The difficulty with this site is that it asks for several kinds of chemistry at once. An exposed strand offers backbone hydrogen bonds alongside a positive charge and an aromatic ring, a nearby loop presents greasy side chains, and a helix mixes acidic, basic and hydrophobic groups. A binder has to satisfy the charges without spoiling the greasy contacts next to them.

The target is a putative signal transducing protein from Psychroflexus, and the binder is a nanobody. Every structure and every outcome here is computed, not measured, so read each effect on binding as a prediction. Residues are numbered sequentially along each chain shown.

Target sequence: MEKIRVYSSKNEIEANGIVRALEEQGIVPHMINKTDSAHAKLFGYIEVYVDHNHQAKAEQVIKDYFK

Starting nanobody: QVQLQESGGGLVQAGGSLRLSCAASGTSYSIFIMGWYRQAPGKEREFVATILSSGVTEYADSVKGRFTISRDNAKNTVYLQMNSLKPEDTAVYYCAVEEQVYSPDERPKTYWGQGTQVTVSS

Folding the sequences together gives this model.
Amino acid sequence: MEKIRVYSSKNEIEANGIVRALEEQGIVPHMINKTDSAHAKLFGYIEVYVDHNHQAKAEQVIKDYFK
Amino acid sequence: QVQLQESGGGLVQAGGSLRLSCAASGTSYSIFIMGWYRQAPGKEREFVATILSSGVTEYADSVKGRFTISRDNAKNTVYLQMNSLKPEDTAVYYCAVEEQVYSPDERPKTYWGQGTQVTVSS
Repeated sequence: MEKIRVYSSKNEIEANGIVRALEEQGIVPHMINKTDSAHAKLFGYIEVYVDHNHQAKAEQVIKDYFK
Repeated sequence: QVQLQESGGGLVQAGGSLRLSCAASGTSYSIFIMGWYRQAPGKEREFVATILSSGVTEYADSVKGRFTISRDNAKNTVYLQMNSLKPEDTAVYYCAVEEQVYSPDERPKTYWGQGTQVTVSS
């Protein structure tokens, strides 16, 4: 089952808040902490994935979280 | 192979504004995250701003309130609106992009631009 990346950040507290917001909307999130120094150095090492079928809804939830 | 074309740099007086652009071409994959980094002479490259495909942004503390990042997903182009420029903002500005992945096990590909010079005179 395809899972798509919908969020990336250096901030674990915000990532946990995103996970909770997704769960409240019935979307199952997968939070992955990647410690590969090259990848983490550029953008962020905390990533959130959702089922591909939920991409559009998840992206809207995340966008609304930061409003 | 993704190619990045930065533009919009130049010389401006303190308090002025510039808008940087970076267009990505040559990819068959959607681009998940786009961002800007800068490097002043004798300093390490530093984070400026990023924007996710969803439109969610992140900024370095030193630029919050002065810089605005945006993107046009149809054009694979990211912008940096720089207002209230200071001499400390003088640097080569690099755009960077990273492609989407469809599994947590994939290693995404990251690409860097060649940079555009921004010079802020006092």

In the starting model, the binder's Phe32 (CDR1) lies along target strand residues Arg5, Val6, Tyr7 and Ser8. Binder Ile33 and Thr50 meet target Phe43, and binder Val56 (CDR2) sits against Ile62, Lys63 and Phe66 on the target helix. In CDR3, binder Glu98 forms a salt bridge with target Arg5, though it also sits near the like-charged Glu47. This design is the first incumbent.

**Step 1: positions 98, 102, 103 and 104**

Glutamate 98 to lysine, tyrosine 102 to proline, serine 103 to phenylalanine and proline 104 to tryptophan together yield a binder that is predicted to grip the target far less firmly than the incumbent. All four sit in CDR3. Before the change, Glu98 pairs with target Arg5, Tyr102 rests on Ile4 and His52, Ser103 only grazes Lys3 and Tyr49, and Pro104 covers Ile32 and Tyr49. Afterwards the model finds no trustworthy arrangement, so there are no new contacts to read. Lysine facing Arg5 would swap attraction for repulsion, which may contribute, but the four mutations can't be separated. The incumbent stays.

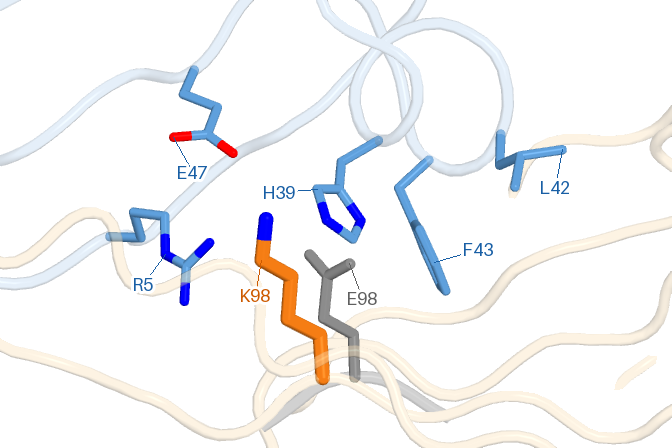
Close-up of glutamate 98 to lysine, with the old side chain in gray, the new one in orange and target residues including Arg5, Phe43 and Glu47 in blue. Throughout, dashed lines are the polar contacts of just the one model drawn; the description keeps to bonds found in a majority of the models.

**Step 2: positions 35, 99 and 104**

With glycine 35 to methionine, glutamate 99 to tyrosine and proline 104 to valine, this binder is predicted to grip the target worse than the incumbent. Position 104 looks good on paper: Val104 keeps Ile32 and Tyr49, adds Lys3, and its backbone hydrogen-bonds to Lys34. Tyr99 keeps the backbone hydrogen bond to Arg5 that Glu99 made, and binder Ser53 gains one to Glu59. Met35 finds no lasting contact, where Gly35 just brushed Phe43. The losses cluster around the target's greasy loop: Tyr37 gives up its hydrogen bond to the backbone of Leu42, Thr110 leaves Leu42, and Glu98 leaves Phe43. Methionine's extra bulk may disturb that area, though no single mutation can be blamed. The incumbent stays.

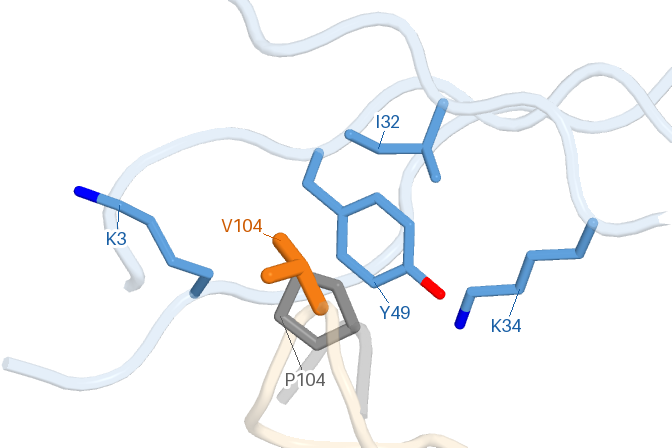
Close-up of proline 104 to valine, with target Lys3, Ile32, Lys34 and Tyr49.

**Step 3: position 32**

Carrying phenylalanine 32 to histidine, the binder is probably weaker than the incumbent, by prediction. Phe32 spans Arg5, Val6, Tyr7 and Ser8 on the target strand, while His32 reaches only Arg5 and Val6. Elsewhere, binder Tyr37 now touches Phe43 and Val101 gains a backbone-to-backbone hydrogen bond with Arg5, but Pro108 loses Arg5. The likely reason is that histidine is smaller and more polar than phenylalanine, and here it makes no hydrogen bond to repay the lost contact. The incumbent stays.

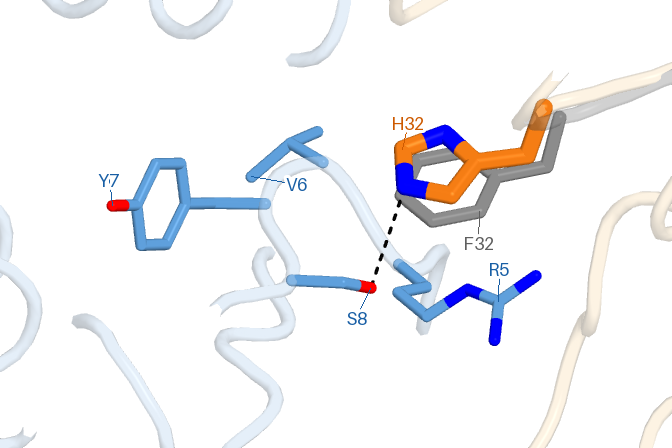
Close-up of phenylalanine 32 to histidine, with target Arg5, Val6, Tyr7 and Ser8.

**Step 4: positions 33, 53 and 102**

Carrying isoleucine 33 to alanine, serine 53 to arginine and tyrosine 102 to arginine, the binder forms an interaction with the target that is predicted to be stronger than the incumbent's. In CDR2, Ser53 only skims target Glu59, while Arg53 packs against it and forms a salt bridge. In CDR1, Ala33 still touches Phe43 despite its smaller size. In CDR3, Arg102 trades Ile4 and His52 for the acidic Glu2, and binder Arg107 now reaches His39. The new opposite-charge pairing at Glu59 is a plausible source of the gain, but the three mutations arrive together and share the credit. All three carry forward in the new incumbent.

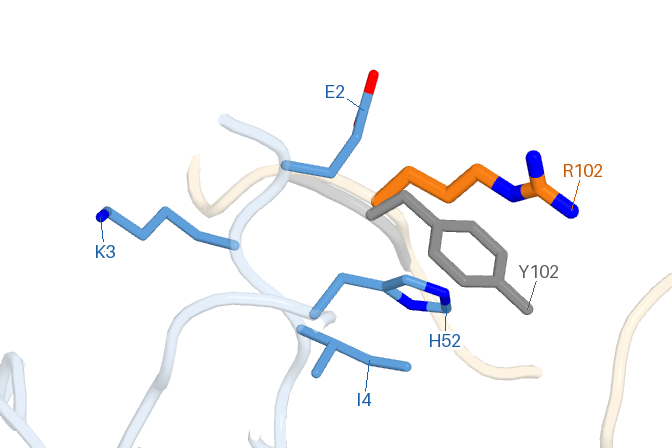
Close-up of tyrosine 102 to arginine, with target Glu2, Lys3, Ile4 and His52.

**Step 5: positions 52, 102 and 103**

Mutation: leucine 52 to methionine, arginine 102 to threonine and serine 103 to methionine. Predicted binding call: heavily weakened relative to the incumbent. Met52 in CDR2 does its job, keeping Tyr7 and adding Ser8. The trouble shows in CDR3. Thr102 loses Glu2 and merely grazes Lys3, while Met103 gives up the backbone-to-backbone hydrogen bond that Ser103 shares with Lys3, and only skims Tyr49. A new hydrogen bond from the Glu106 backbone to Lys34 doesn't make up for it. Threonine is shorter than arginine and uncharged, which probably explains the lost Glu2 contact, but the overall drop belongs to the set. The incumbent stays.

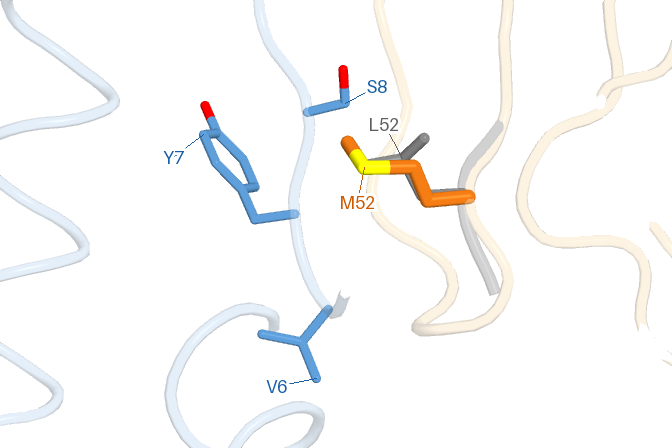
Close-up of leucine 52 to methionine, with target Val6, Tyr7 and Ser8.

**Step 6: positions 56, 96 and 106**

For valine 56 to glutamate, alanine 96 to isoleucine and glutamate 106 to tryptophan, binding to the target is predicted to be much lower than the incumbent's. Val56 in CDR2 sits on the greasy helix residues Ile62 and Phe66. In CDR3, Ala96 lightly touches Phe43 and Glu106 brushes Lys34. The mutated complex has no reliable predicted geometry, so the replacements can't be placed. A charged glutamate is a poor match for Ile62 and Phe66, which may be part of the problem, but the other two mutations could matter as well. The incumbent stays.

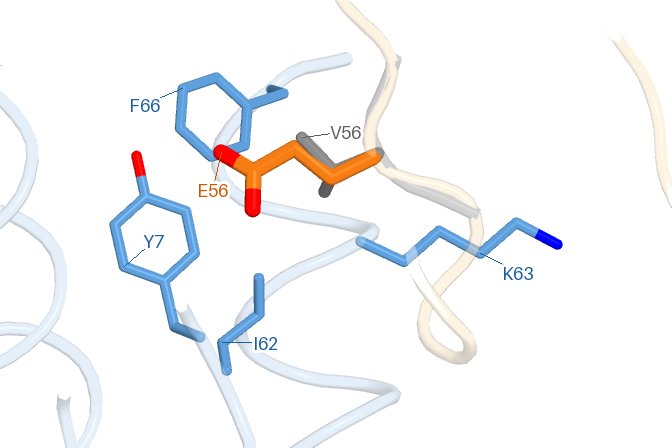
Close-up of valine 56 to glutamate, laid onto the earlier design's pose, with target Tyr7, Ile62, Lys63 and Phe66.

**Step 7: position 33**

Alanine 33 to tryptophan yields a binder that is predicted to grip the target less firmly than the incumbent. Trp33 still meets Phe43, just as Ala33 does, so the direct contact survives. The neighbours pay: Tyr37 loses its hydrogen bond to the backbone of Leu42, Val56 loses Ile62, and Glu98 loses Phe43. Ser54 picks up Ile62 in return. The likely reason is size, with the large indole pushing surrounding residues out of place. The incumbent stays.

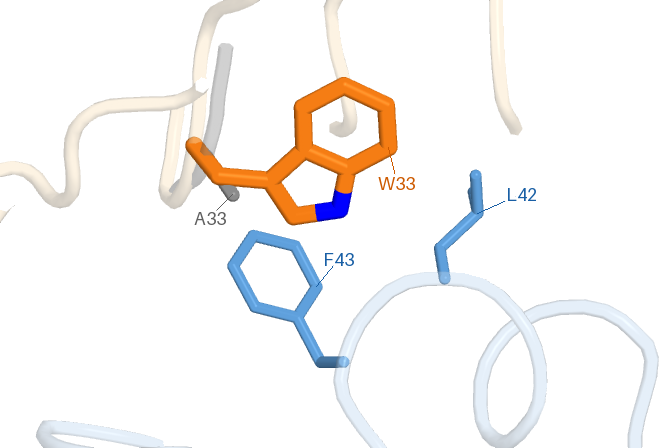
Close-up of alanine 33 to tryptophan, with target Leu42 and Phe43.

**Step 8: position 32**

With phenylalanine 32 to histidine, this binder is predicted to grip the target better than the incumbent. It is the same mutation as in step 3, now alongside Ala33, Arg53 and Arg102, and the prediction reverses. Phe32 offers only packing across Arg5, Val6, Tyr7 and Ser8. His32 keeps Arg5 and Tyr7 and adds hydrogen bonds to the backbone of Arg5 and to Ser8. Those polar contacts, absent in step 3, probably repay the lost greasy surface in this background. His32 carries forward in the new incumbent.

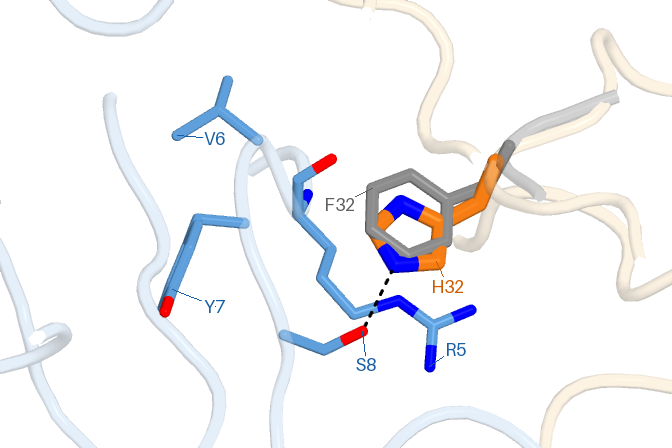
Close-up of phenylalanine 32 to histidine in the updated background, with target Arg5, Val6, Tyr7 and Ser8.

**Step 9: positions 54, 103 and 110**

Carrying serine 54 to glycine, serine 103 to tyrosine and threonine 110 to aspartate, the binder is probably far weaker than the incumbent, by prediction. Beforehand, Ser54 in CDR2 touches Glu59, Ser103 pairs backbone to backbone with Lys3, and Thr110 at the end of CDR3 rests on Leu42. Afterwards, the modelled pose is too uncertain to interpret. Glycine has no side chain to offer Glu59, but that seems a small loss for so large a drop, and the contacts don't settle the cause. The incumbent stays.

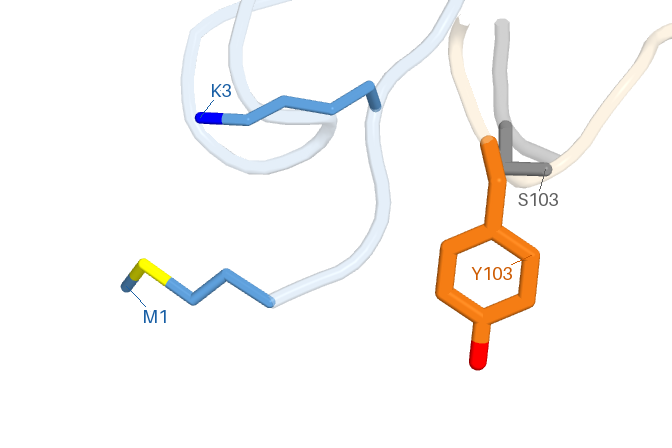
Close-up of serine 103 to tyrosine, with target Met1 and Lys3.

**Step 10: position 110**

Carrying threonine 110 to aspartate, the binder forms an interaction with the target that is predicted to match the incumbent's. Thr110 rests on Leu42, and so does Asp110. With the same contact kept and no charged partner gained, a flat result makes sense. It also suggests that aspartate 110 alone doesn't account for step 9. The mutation isn't carried forward, and the incumbent stays.

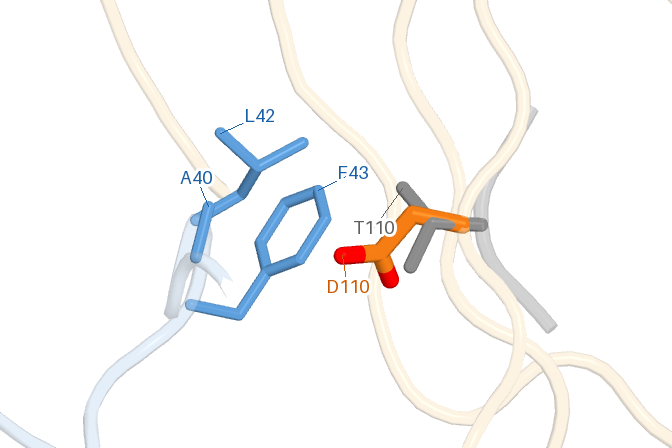
Close-up of threonine 110 to aspartate, with target Ala40, Leu42 and Phe43.

**Step 11: positions 52, 53, 54 and 102**

Mutation: leucine 52 to asparagine, arginine 53 to leucine, serine 54 to glutamine and arginine 102 to leucine. Predicted binding call: heavily weakened relative to the incumbent. The starting contacts are Leu52 on Tyr7, Arg53 in its salt bridge with Glu59, Ser54 beside the same glutamate, and Arg102 on Glu2 with a backbone-to-backbone hydrogen bond to Lys3. No dependable complex emerges after the change. Leucine at 53 can't pair with Glu59's charge, a probable cost, though one of four possible ones. The incumbent stays.

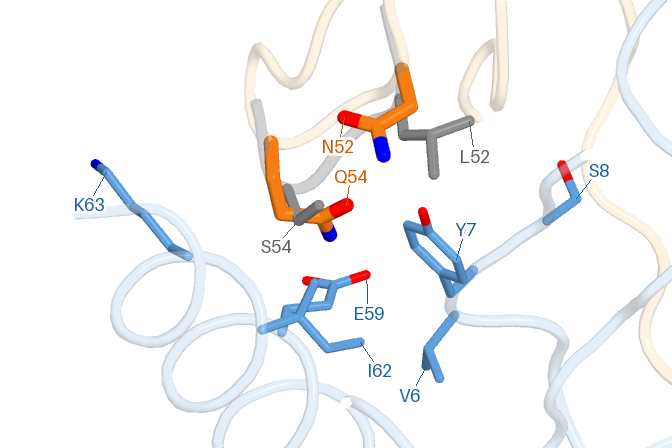
Close-up of serine 54 to glutamine and leucine 52 to asparagine, with target residues including Tyr7, Ser8, Glu59 and Ile62.

**Step 12: positions 32, 50, 53 and 54**

For histidine 32 to tyrosine, threonine 50 to tyrosine, arginine 53 to phenylalanine and serine 54 to phenylalanine, binding to the target is predicted to be lower than the incumbent's. There is plenty of new contact. Tyr32 hydrogen-bonds to Ser8 and to the backbone of Tyr7 and Ser8, Tyr50 reaches Lys10, Phe43 and the backbone of Ser8, and Phe54 covers Val6, Glu59, Ile62 and Lys63. Against that, Phe53 barely meets Glu59, Pro108 loses Arg5, and binder Glu58 now sits near the like-charged target Glu14. Losing the Arg53 salt bridge probably hurts, but the set doesn't isolate it. The incumbent stays.

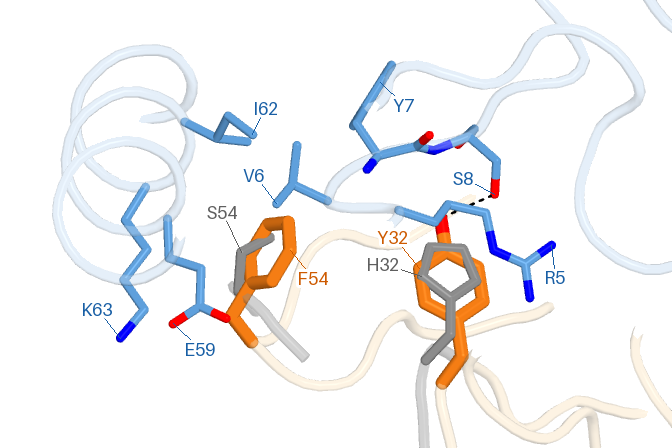
Close-up of histidine 32 to tyrosine and serine 54 to phenylalanine, with target residues including Arg5, Ser8, Glu59 and Lys63.

**Step 13: positions 32, 53 and 102**

Histidine 32 to tyrosine, arginine 53 to isoleucine and arginine 102 to proline together yield a binder that is predicted to grip the target far less firmly than the incumbent. Tyr32 again looks well placed, covering Arg5 through Ser8 and hydrogen-bonding to Ser8 and its backbone. Ile53 only skims Gln55 and Glu59, and Pro102 grazes Glu2 without the backbone pairing to Lys3. Both replacements remove a positive charge near an acidic target residue, a likely but unseparated cause. The incumbent stays.

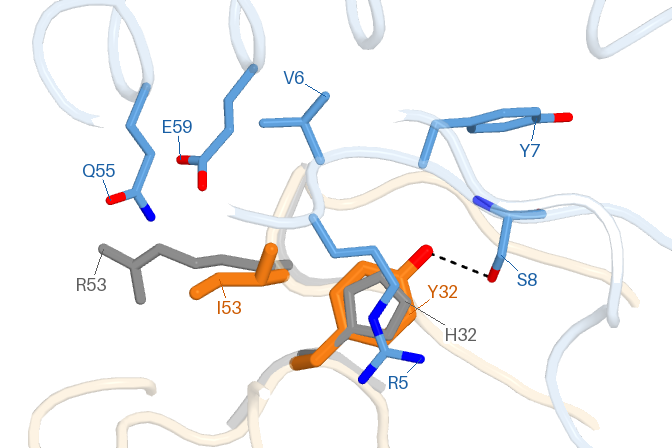
Close-up of histidine 32 to tyrosine and arginine 53 to isoleucine, with target residues including Arg5, Ser8, Gln55 and Glu59.

**Step 14: position 107**

With arginine 107 to proline, this binder is predicted to grip the target worse than the incumbent. Neither Arg107 nor Pro107 holds a lasting contact with the target in these models. The visible changes are indirect: Arg102 leaves Glu2 and Pro108 leaves Arg5. The mutation may act through the rest of CDR3, but the contacts don't show how. The incumbent stays.

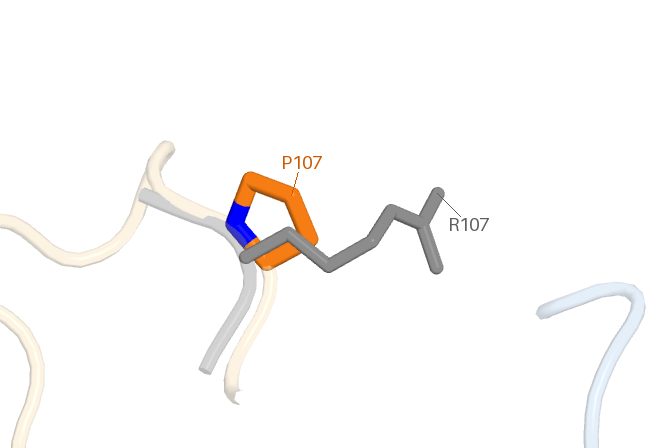
Close-up of arginine 107 to proline, with no target residue close enough to be drawn.

**Step 15: positions 33, 53, 101 and 104**

Carrying alanine 33 to tryptophan, arginine 53 to phenylalanine, valine 101 to proline and proline 104 to aspartate, the binder is probably far weaker than the incumbent, by prediction. Ala33 meets Phe43, Arg53 holds Glu59, Val101 covers Tyr49, and Pro104 sits on Ile32 and Tyr49 with a backbone hydrogen bond to Lys34. The mutated design has no pose worth reading. Aspartate's charge suits Ile32 poorly, but it is only one suspect of four. The incumbent stays.

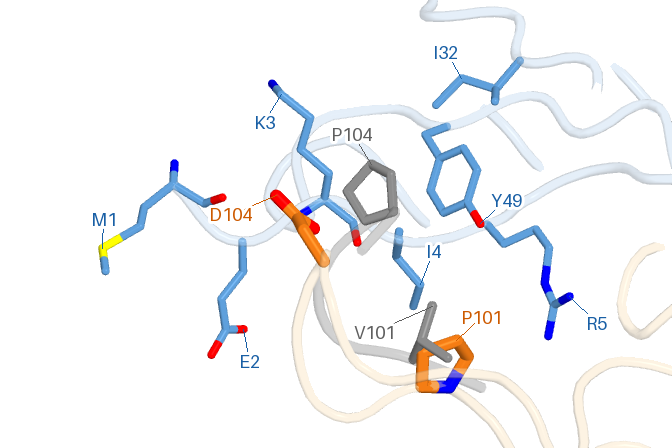
Close-up of proline 104 to aspartate and valine 101 to proline, laid onto the earlier design's pose, with target residues including Lys3, Ile32 and Tyr49.

**Step 16: position 54**

Carrying serine 54 to phenylalanine, the binder forms an interaction with the target that is predicted to be much weaker than the incumbent's. Ser54 touches only Glu59, whereas Phe54 reaches Val6, Glu59 and Lys63. His32 also packs against Ser8, and Ala96 against Phe43. The one listed loss is Arg53's packing on Glu59, perhaps because the bulky ring crowds it. That hardly explains so large a drop. The incumbent stays.

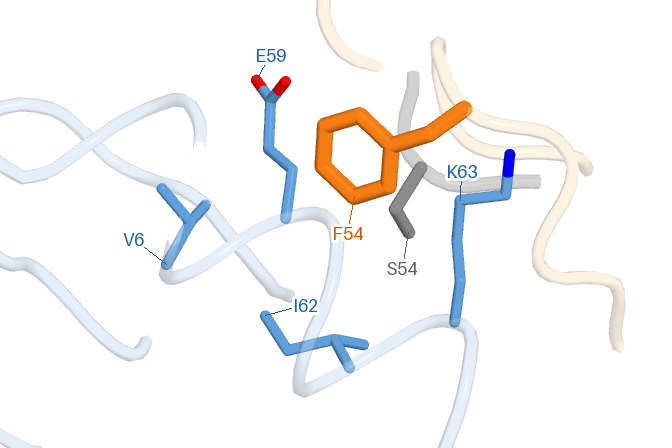
Close-up of serine 54 to phenylalanine, with target Val6, Glu59, Ile62 and Lys63.

**Step 17: positions 96, 100 and 101**

Mutation: alanine 96 to valine, glutamine 100 to proline and valine 101 to leucine. Predicted binding call: heavily weakened relative to the incumbent. Ala96 lightly touches Leu42 and Phe43, and Val101 rests on Tyr49. Gln100 does more, packing on Ile4 and Arg5 while its side chain hydrogen-bonds to the backbone of Arg5. The new complex can't be modelled with any certainty. Proline's nonpolar side chain can't replace that hydrogen bond, a probable contributor among three mutations. The incumbent stays.

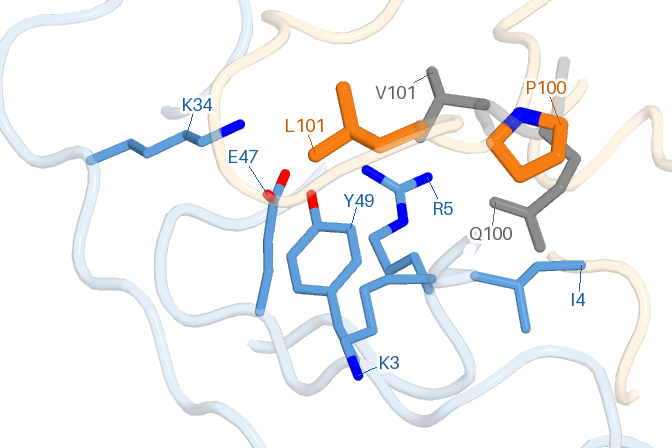
Close-up of valine 101 to leucine and glutamine 100 to proline, with target residues including Ile4, Arg5 and Tyr49.

**Step 18: positions 58, 104, 105 and 110**

For glutamate 58 to asparagine, proline 104 to isoleucine, aspartate 105 to serine and threonine 110 to aspartate, binding to the target is predicted to be higher than the incumbent's. Ile104 keeps Ile32, Tyr49 and the backbone hydrogen bond to Lys34, and adds Lys3 and His30. Asp110 stays on Leu42, Glu98 now also packs on Arg5, and positions 58 and 105 have no steady contact before or after. Isoleucine's larger greasy surface is the likeliest visible reason, but the mutations at 58 and 105 are never tested apart from it. All four carry forward.

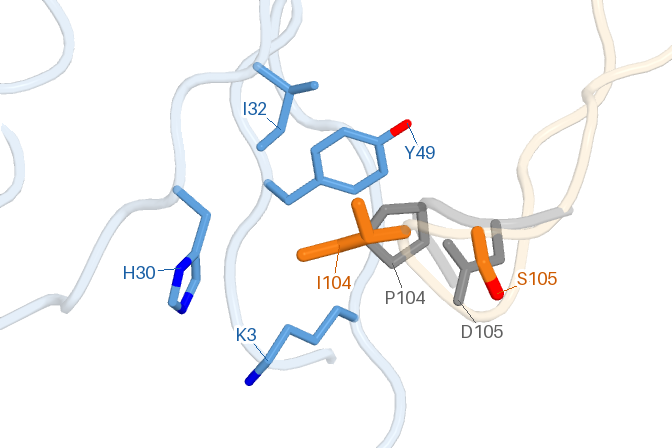
Close-up of proline 104 to isoleucine and aspartate 105 to serine, with target Lys3, His30, Ile32 and Tyr49.

**The overall best, and what this target wants**

The step 18 design is the overall best, and it is predicted to bind far better than the starting nanobody.

Final nanobody: QVQLQESGGGLVQAGGSLRLSCAASGTSYSIHAMGWYRQAPGKEREFVATILRSGVTNYADSVKGRFTISRDNAKNTVYLQMNSLKPEDTAVYYCAVEEQVRSISERPKDYWGQGTQVTVSS

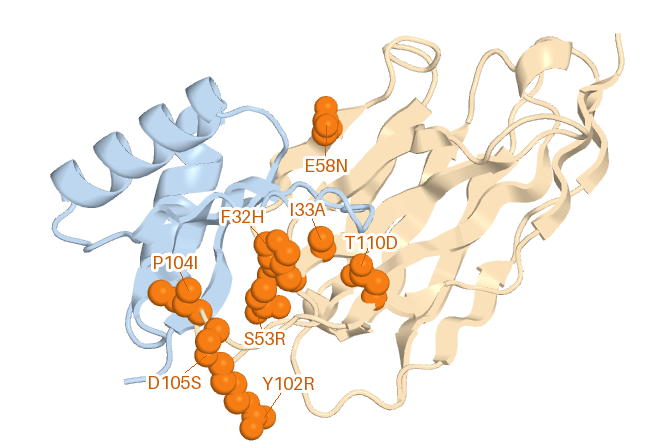
The whole final complex, with the target in pale blue, the binder in pale orange and the side chains that differ from the start as orange spheres.

The predictions favor a positive side chain at binder position 53, facing target Glu59. Arginine arrives in a winning set, and every set that replaces it with leucine, isoleucine or phenylalanine does worse, though never in isolation. Next door, they favor a small serine at 54, since phenylalanine alone is costly. Position 33 also favors small: alanine keeps Phe43 in reach, while tryptophan alone disturbs its neighbours.

Position 32 depends on context. Histidine is favored once Ala33, Arg53 and Arg102 are present, but not in the original background. Tyrosine there appears only in losing sets, so its own effect is unknown.

In CDR3, the models favor Glu98 for Arg5, Gln100 for the Arg5 backbone, and a greasy residue at 104 against Ile32 and Tyr49. Isoleucine is the best seen at 104, while valine sits in a losing set despite good contacts. Arg102 and Ser103 line up with Glu2 and the Lys3 backbone, and every set that changes either one after step 4 falls sharply. Val56 suits the greasy end of the helix. Position 110 is forgiving, with threonine and aspartate about equal.

What to avoid, on these predictions, is bulk at 33 or 54, proline at 107, and trading away the charge at 53 for extra greasy contact. More contact alone is a poor guide here: steps 12 and 16 both gain surface and are still predicted to bind less well.